# Side-chain requirements at a nanobody interface with HpxZ

The starting design is a 119-residue nanobody (VHH) modelled against the bacterial oxalurate catabolism protein HpxZ. It lies across a helix and the neighbouring strands of the target.

Target sequence: MKNEAINQPATVAEVTAAFYRYEQALVSNDIAVLDELFWHDERTVRLGAGENLYGIEAIRAFRAARPSAGLNRRLQNTVITTFGDDFAVCSTEFTRVGSEKIGRQQQTWVKLPVGWRIVAAQVSLMG

Starting nanobody: EVQLLESGGGEVQPGGSLRLSCAASGFTISDFLMSWYRQAPGKQREWVSHITPEGDTLYAESVKGRFTISRDNAKNTLYLQMSSLRAEDTAVYYCARFSVNIPSLEDVWGQGTLVTVKP

Modelled complex:
Amino acid sequence: MKNEAINQPATVAEVTAAFYRYEQALVSNDIAVLDELFWHDERTVRLGAGENLYGIEAIRAFRAARPSAGLNRRLQNTVITTFGDDFAVCSTEFTRVGSEKIGRQQQTWVKLPVGWRIVAAQVSLMG
Amino acid sequence: EVQLLESGGGEVQPGGSLRLSCAASGFTISDFLMSWYRQAPGKQREWVSHITPEGDTLYAESVKGRFTISRDNAKNTLYLQMSSLRAEDTAVYYCARFSVNIPSLEDVWGQGTLVTVKP
């Protein structure tokens, strides 16, 4: 599979919908949607700016223990790359009100029978 | 300057129909992924539909079969044809231009148009 299956428009549109659904849930602290969009598996990984979470149970515990107030953010330079119809990498930069630091988030998405799910995610701050 | 202006909202009875319009200026809508979103009172904004530059359409499960996204390139206008409306469709509807895979451009949102489906 060379370049002809990369960024098929319909697949990019599907992933874009999932990506922004996650973004909306994040800034509104919709824990139910955040949990839905992460792969429910012990192999799921989320590496945050201040924590490393291995497995869906660690991710759930983190979300339950940490309020997300003040997560309003502006995205820029969003790149979505799809391979075939069931794999994508989404990358974005973000800024938050009251912070000069540029954040970055990268997510690996896979289309499972239940829909698109994040199987790996990383968030970092520049500086 | 880039602008999106929604219109066509109003009050409608259950089972009724409305067509929303989103007039775009400052860019060509057929070059971008264009979207409709909605936000009901007290709820977060939710995705409704996309149309790609190639004309491919995609819908949220809650509106499939009832809503149709389209565009008129000559008028630079995005549409949402809504039919079989239900009380749960009551919301402010927004159109958006997403800058996915386009460096240095920002996402653009309209100001919204209110749709009220009377009980």

Residues are numbered sequentially along each chain, without an antibody numbering scheme. All structures and effects on binding described here are computational predictions, and none has been measured.

The nanobody's framework and CDR2 follow the target helix. In the framework, Q44 hydrogen-bonds to target S28, R45 rests against target Q24, and W47 covers target A17. In CDR2, H50, E54 and L58 meet the stretch from target P9 to A17. CDR3 reaches from the helix, where F98 and D107 contact target Y20, to the strand and loop segment between target R74 and I80. Each variant is compared with its parent, the best design at that point.

## Nonpolar contacts on the strand and helix

V100T alters a CDR3 valine that sits against target I80. The mutation is predicted to destabilize the complex severely, and the variant has no reliable binding pose. Threonine is nearly the same shape as valine but replaces a methyl group with a hydroxyl, so the likely cost is burying a polar group against a hydrocarbon surface.

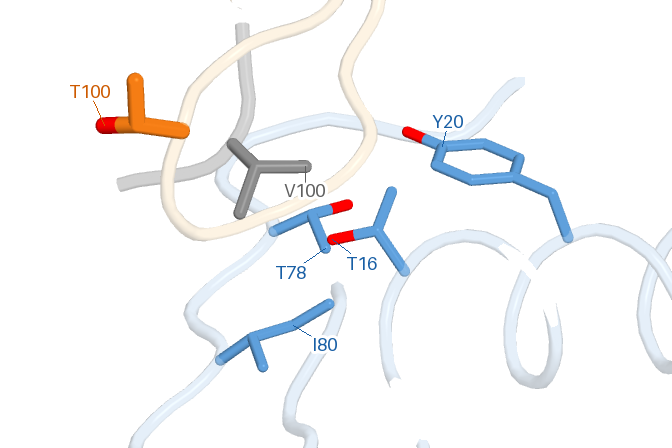
V100T is overlaid on the parent's pose, with the old side chain in gray, the new one in orange, and target T16, Y20, T78 and I80 in blue. The close-ups each come from a single predicted structure, whose polar contacts are dashed; the discussion ignores those that don't recur across predictions.

In CDR2, L58D replaces a leucine lying over target A13 and E14. Strong destabilization is predicted here too, with no dependable placement of the nanobody. Aspartate probably covers the alanine poorly while bringing a negative charge close to the glutamate.

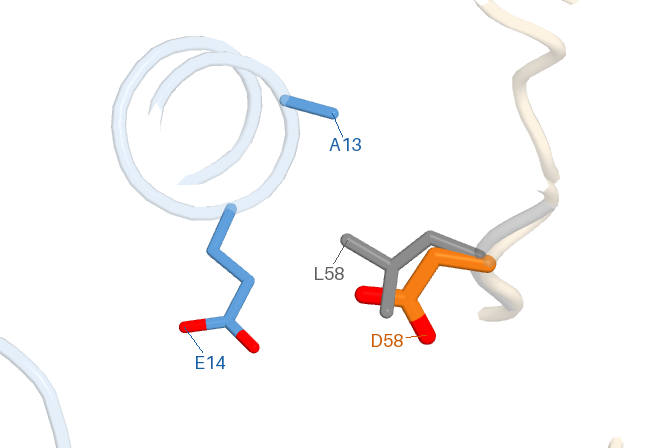
L58D is superimposed on the parent's pose beside target A13 and E14.

## The hydrogen bonds of CDR3

S104G removes the side chain of a serine whose backbone hydrogen-bonds to target N77. This mutation is predicted to stabilize the complex, and the variant becomes the parent. Glycine keeps the same bond, so the contacts do not explain the gain, although they suggest that the serine hydroxyl is dispensable.

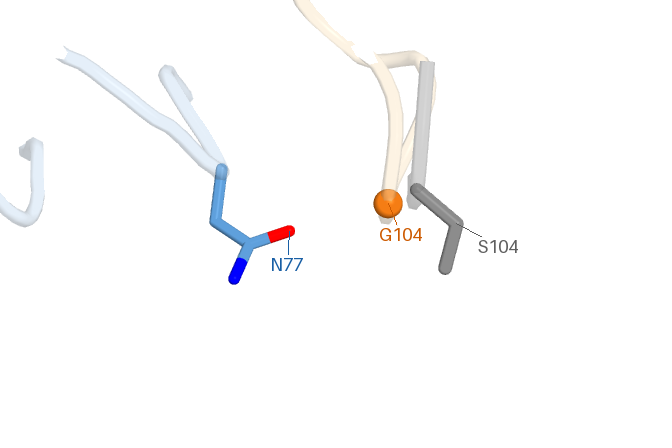
S104G is shown next to target N77.

Nanobody D107 both hydrogen-bonds to target Y20 and lies against it, and D107M exchanges it for methionine. The complex is predicted to be much less stable, and no clear pose emerges. Methionine could in principle contact an aromatic ring, but it is a poor replacement for a carboxylate as a hydrogen-bond acceptor, which may account for the loss.

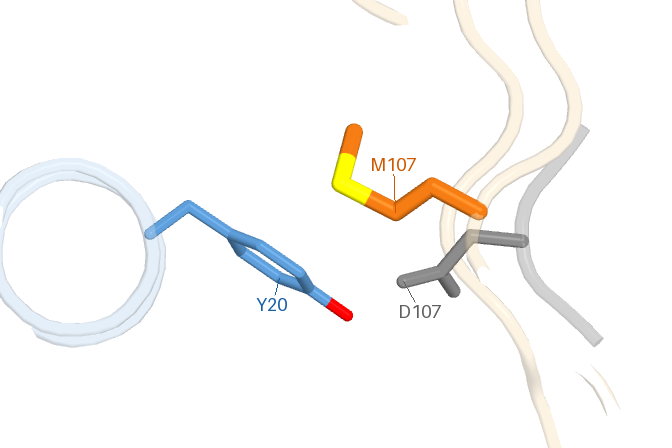
D107M is laid onto the parent's pose near target Y20.

N101D/G104M changes two CDR3 residues. N101 makes a backbone-to-backbone hydrogen bond with target T78 and also bonds to the backbone of target I80, while G104 bonds to target N77. Together the mutations are predicted to destabilize the complex greatly, leaving the new contacts uncertain. Aspartate lacks the amide donor with which asparagine can engage a backbone carbonyl. That is a plausible cause, but the effect of the methionine cannot be separated from it.

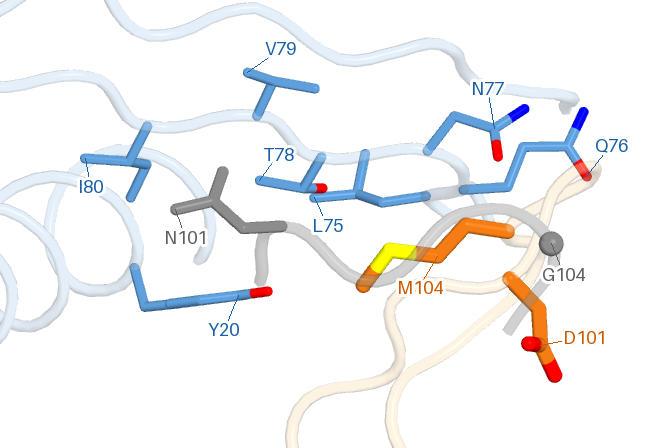
N101D/G104M is overlaid on the parent's pose alongside target Y20 and the segment from L75 to I80.

N101L changes the same asparagine alone, at its contact with target T78 and I80. A large predicted destabilization follows, without a trustworthy pose. Leucine is similar in size and retains the main-chain groups, so the result points to the side-chain amide as an important link to the target strand.

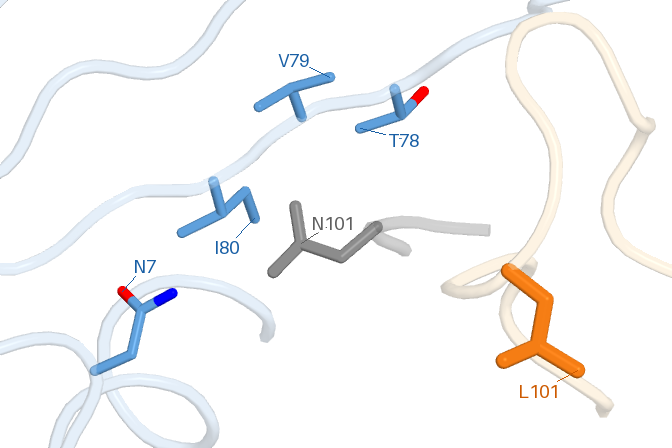
N101L is superimposed on the parent's pose among target N7, T78, V79 and I80.

## The start of the helix and the N77 loop

E54P/P103Y combines a CDR2 mutation, at a glutamate touching target P9, with a CDR3 mutation, at a proline that only grazes target N77. The pair is predicted to destabilize the complex strongly, and the nanobody cannot be placed with confidence. Adding one proline and removing another could reshape both loops, but neither mutation can be singled out.

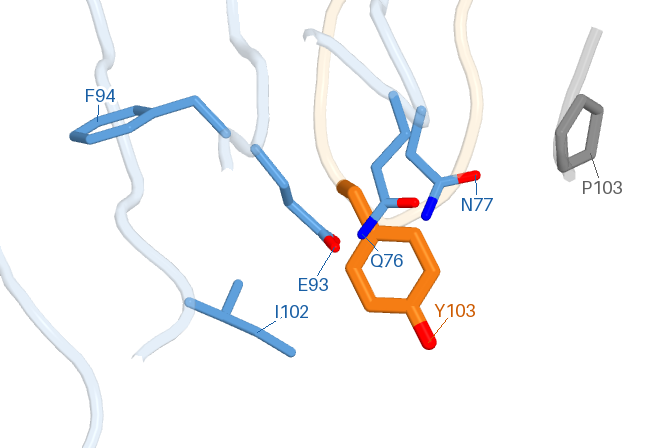
P103Y is laid onto the parent's pose near target Q76, N77, E93, F94 and I102.

Both mutations in E54A/L58Y fall in CDR2, where E54 meets target P9 and L58 covers target A13 and E14. This variant is predicted to destabilize the complex, though less drastically than the preceding one. A54 makes no persistent contact. Y58 spreads over target P9, A10 and A13 and hydrogen-bonds to the A10 backbone, but gives up the contact with target E14. The tyrosine's added interactions thus bring no net benefit in this combination, and either mutation could be responsible.

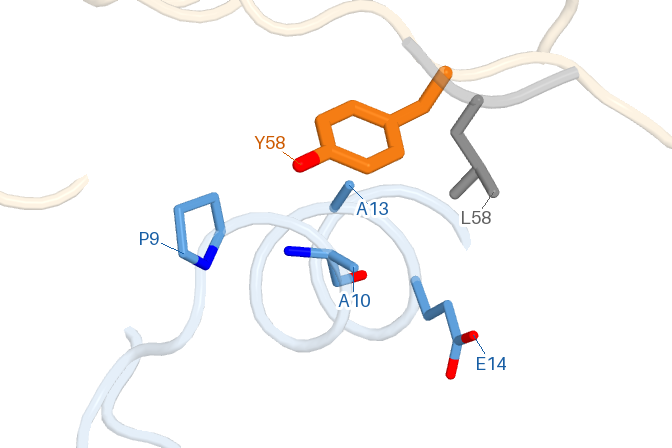
L58Y is shown with target P9, A10, A13 and E14.

E54F on its own puts an aromatic ring in place of the glutamate beside target P9. The prediction is a far less stable complex with no well-defined pose. Although aromatic rings often stack favorably on proline, this site may not accommodate so bulky and nonpolar a group.

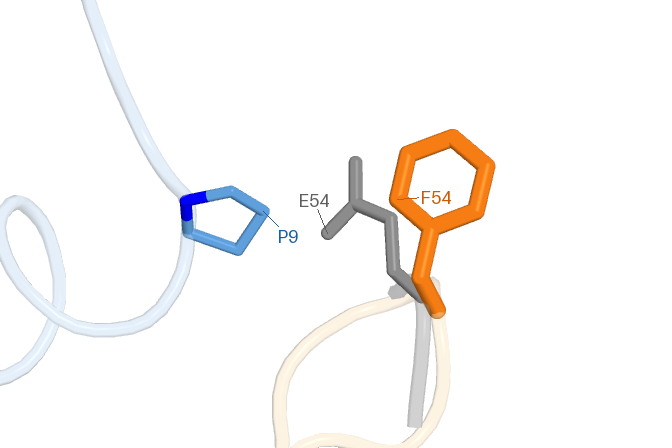
E54F is overlaid on the parent's pose beside target P9.

E54D/G104H shortens that same glutamate and adds an imidazole at the glycine bonded to target N77. The combination is predicted to stabilize the complex, and both mutations pass into the new parent. D54 only brushes target P9, H104 preserves the backbone bond to target N77, and nanobody D107 keeps its hydrogen bond to target Y20 while no longer lying against it. These contacts offer no evident reason for the gain, which cannot be assigned to either mutation. They do show that the bond at position 104 survives with quite different side chains.

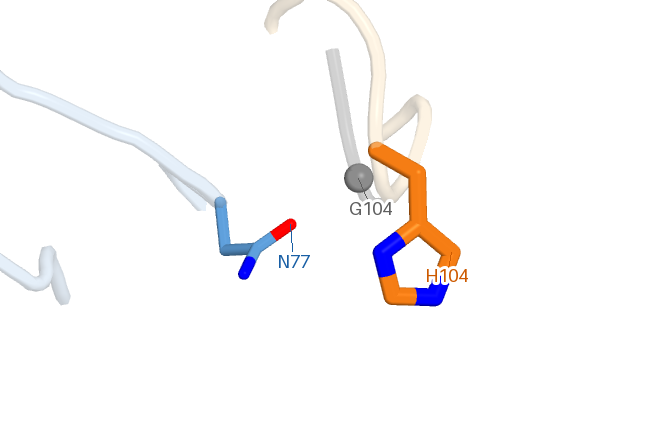
G104H is shown beside target N77.

## Charged and polar contacts across the two loops

E106Y replaces the CDR3 glutamate that forms a salt bridge with target R74. It is predicted to destabilize the complex sharply, and no reliable pose is found. Tyrosine cannot supply the complementary charge, so the loss of the ion pair is a reasonable explanation, perhaps compounded by the larger ring.

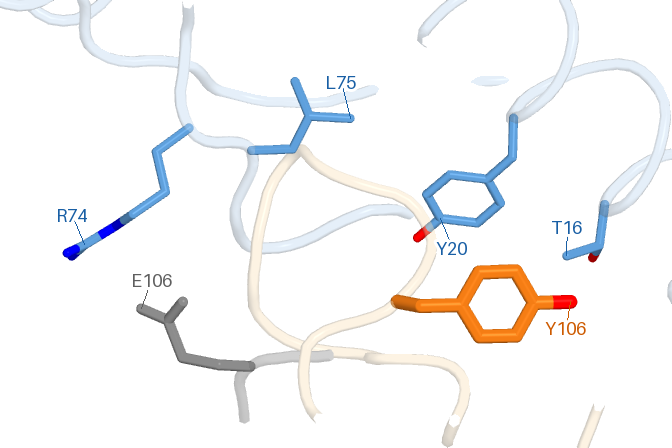
E106Y is superimposed on the parent's pose with target T16, Y20, R74 and L75.

L58K/D107Q alters the leucine over target A13 and E14 together with the aspartate bonded to target Y20. Predicted stability falls steeply, and the binding geometry is unresolved. Lysine might have paired with target E14, and glutamine can still form hydrogen bonds, but these possibilities do not rescue the variant. The result agrees with the earlier single mutations at both positions, without showing which matters more here.

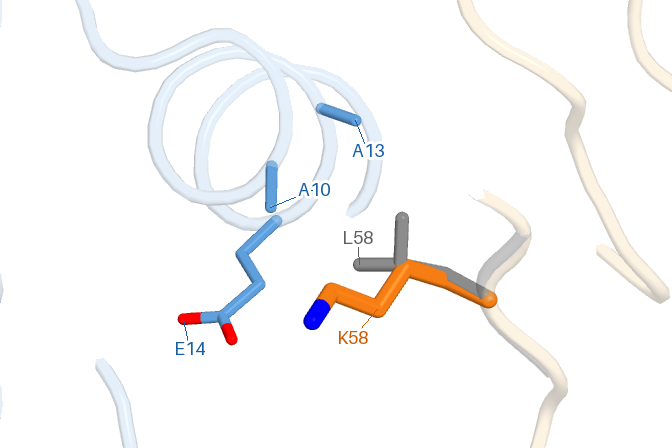
L58K is laid onto the parent's pose near target A10, A13 and E14.

H50L/N101M substitutes two residues that bond to the target's main chain. In the parent, H50 touches target A13 and hydrogen-bonds to its backbone, while N101 bonds to target T78 and I80 and also rests against the latter. The double mutation is predicted to be highly destabilizing, and its contacts cannot be assigned reliably. Both replacements remove polar side-chain groups. Given N101L, losing the asparagine might be sufficient, so the role of the histidine remains open.

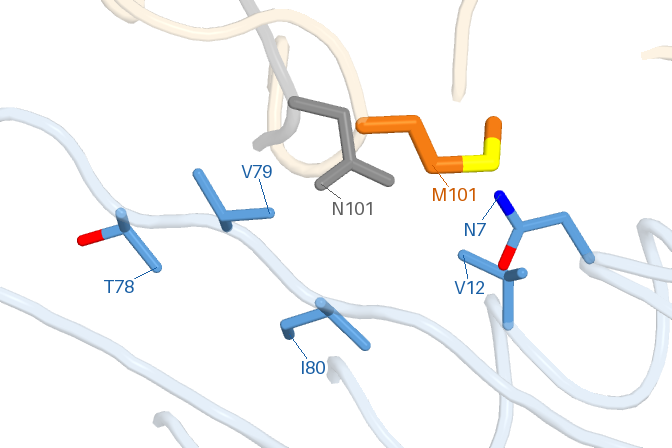
N101M is shown among target N7, V12, T78, V79 and I80.

## The middle of the helix

F98L reduces a CDR3 phenylalanine that lies against target T16 and Y20 in the parent. The mutation is predicted to stabilize the complex and is carried forward. L98 touches only target Y20, and nanobody D107 regains its close fit against that tyrosine, while L33 in CDR1 loses a contact with target A13. A smaller hydrophobic residue may let CDR3 settle more comfortably around the ring.

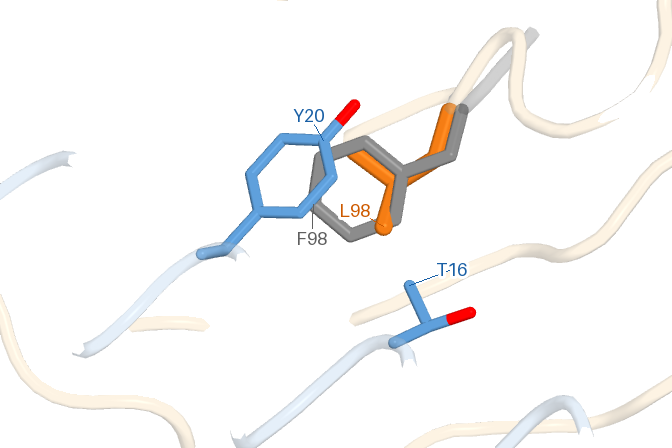
F98L is shown with target T16 and Y20.

H50S/P103Y changes the histidine bonded to the backbone of target A13 and the proline at the fringe of target N77. A major destabilization of the complex is predicted, with no credible pose, so the parent is retained. Serine may be too short to reach the helix, or the proline may be needed to shape CDR3. Both variants containing P103Y fare badly, but each also carries a second mutation.

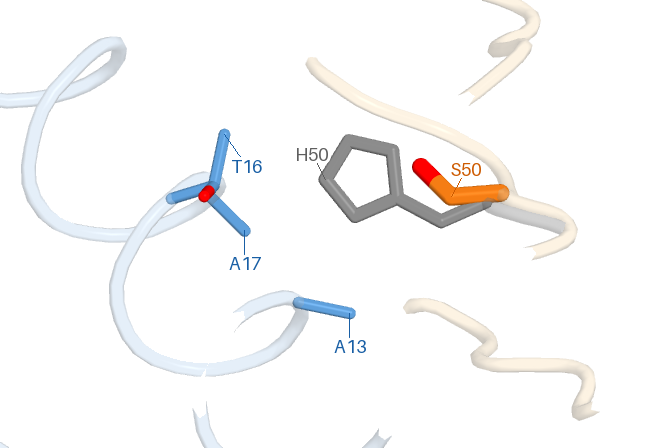
H50S is overlaid on the parent's pose beside target A13, T16 and A17.

## The interface as a whole

The best design differs from the start by E54D/F98L/S104H. It is predicted to form a much more stable complex than the starting nanobody, and its interface is modelled with moderate confidence.

Best design: EVQLLESGGGEVQPGGSLRLSCAASGFTISDFLMSWYRQAPGKQREWVSHITPDGDTLYAESVKGRFTISRDNAKNTLYLQMSSLRAEDTAVYYCARLSVNIPHLEDVWGQGTLVTVKP

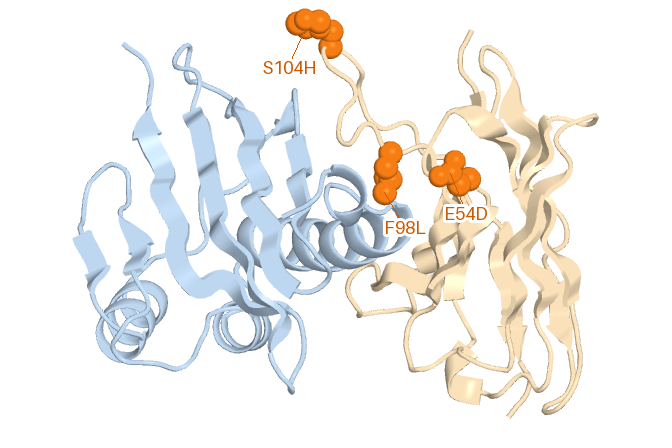
The whole complex shows HpxZ in pale blue and the nanobody in pale orange, with the side chains of E54D, F98L and S104H as orange spheres.

The predictions favor a binder that combines compact hydrophobic contacts with specific hydrogen bonds. In CDR3, this means leucine rather than phenylalanine at 98 and valine at 100, against the surface formed by target Y20 and I80. Asparagine at 101 engages the target strand's backbone, and aspartate at 107 bonds to target Y20. Glutamate is preferred to tyrosine at 106, although its salt bridge is not among the contacts of the final model. Position 104 interacts through its backbone and accommodates glycine or, alongside D54, histidine.

Along the target helix, the favored design keeps leucine at 58 and the framework contacts of Q44, R45 and W47, which are not varied here. It also has histidine at 50 and a short acidic residue at 54, although these choices, like proline at 103, rest on paired mutations. The predictions argue against polar or charged replacements for nanobody V100 and L58, nonpolar replacements for N101 and D107, and bulky aromatic residues at 54 or 106.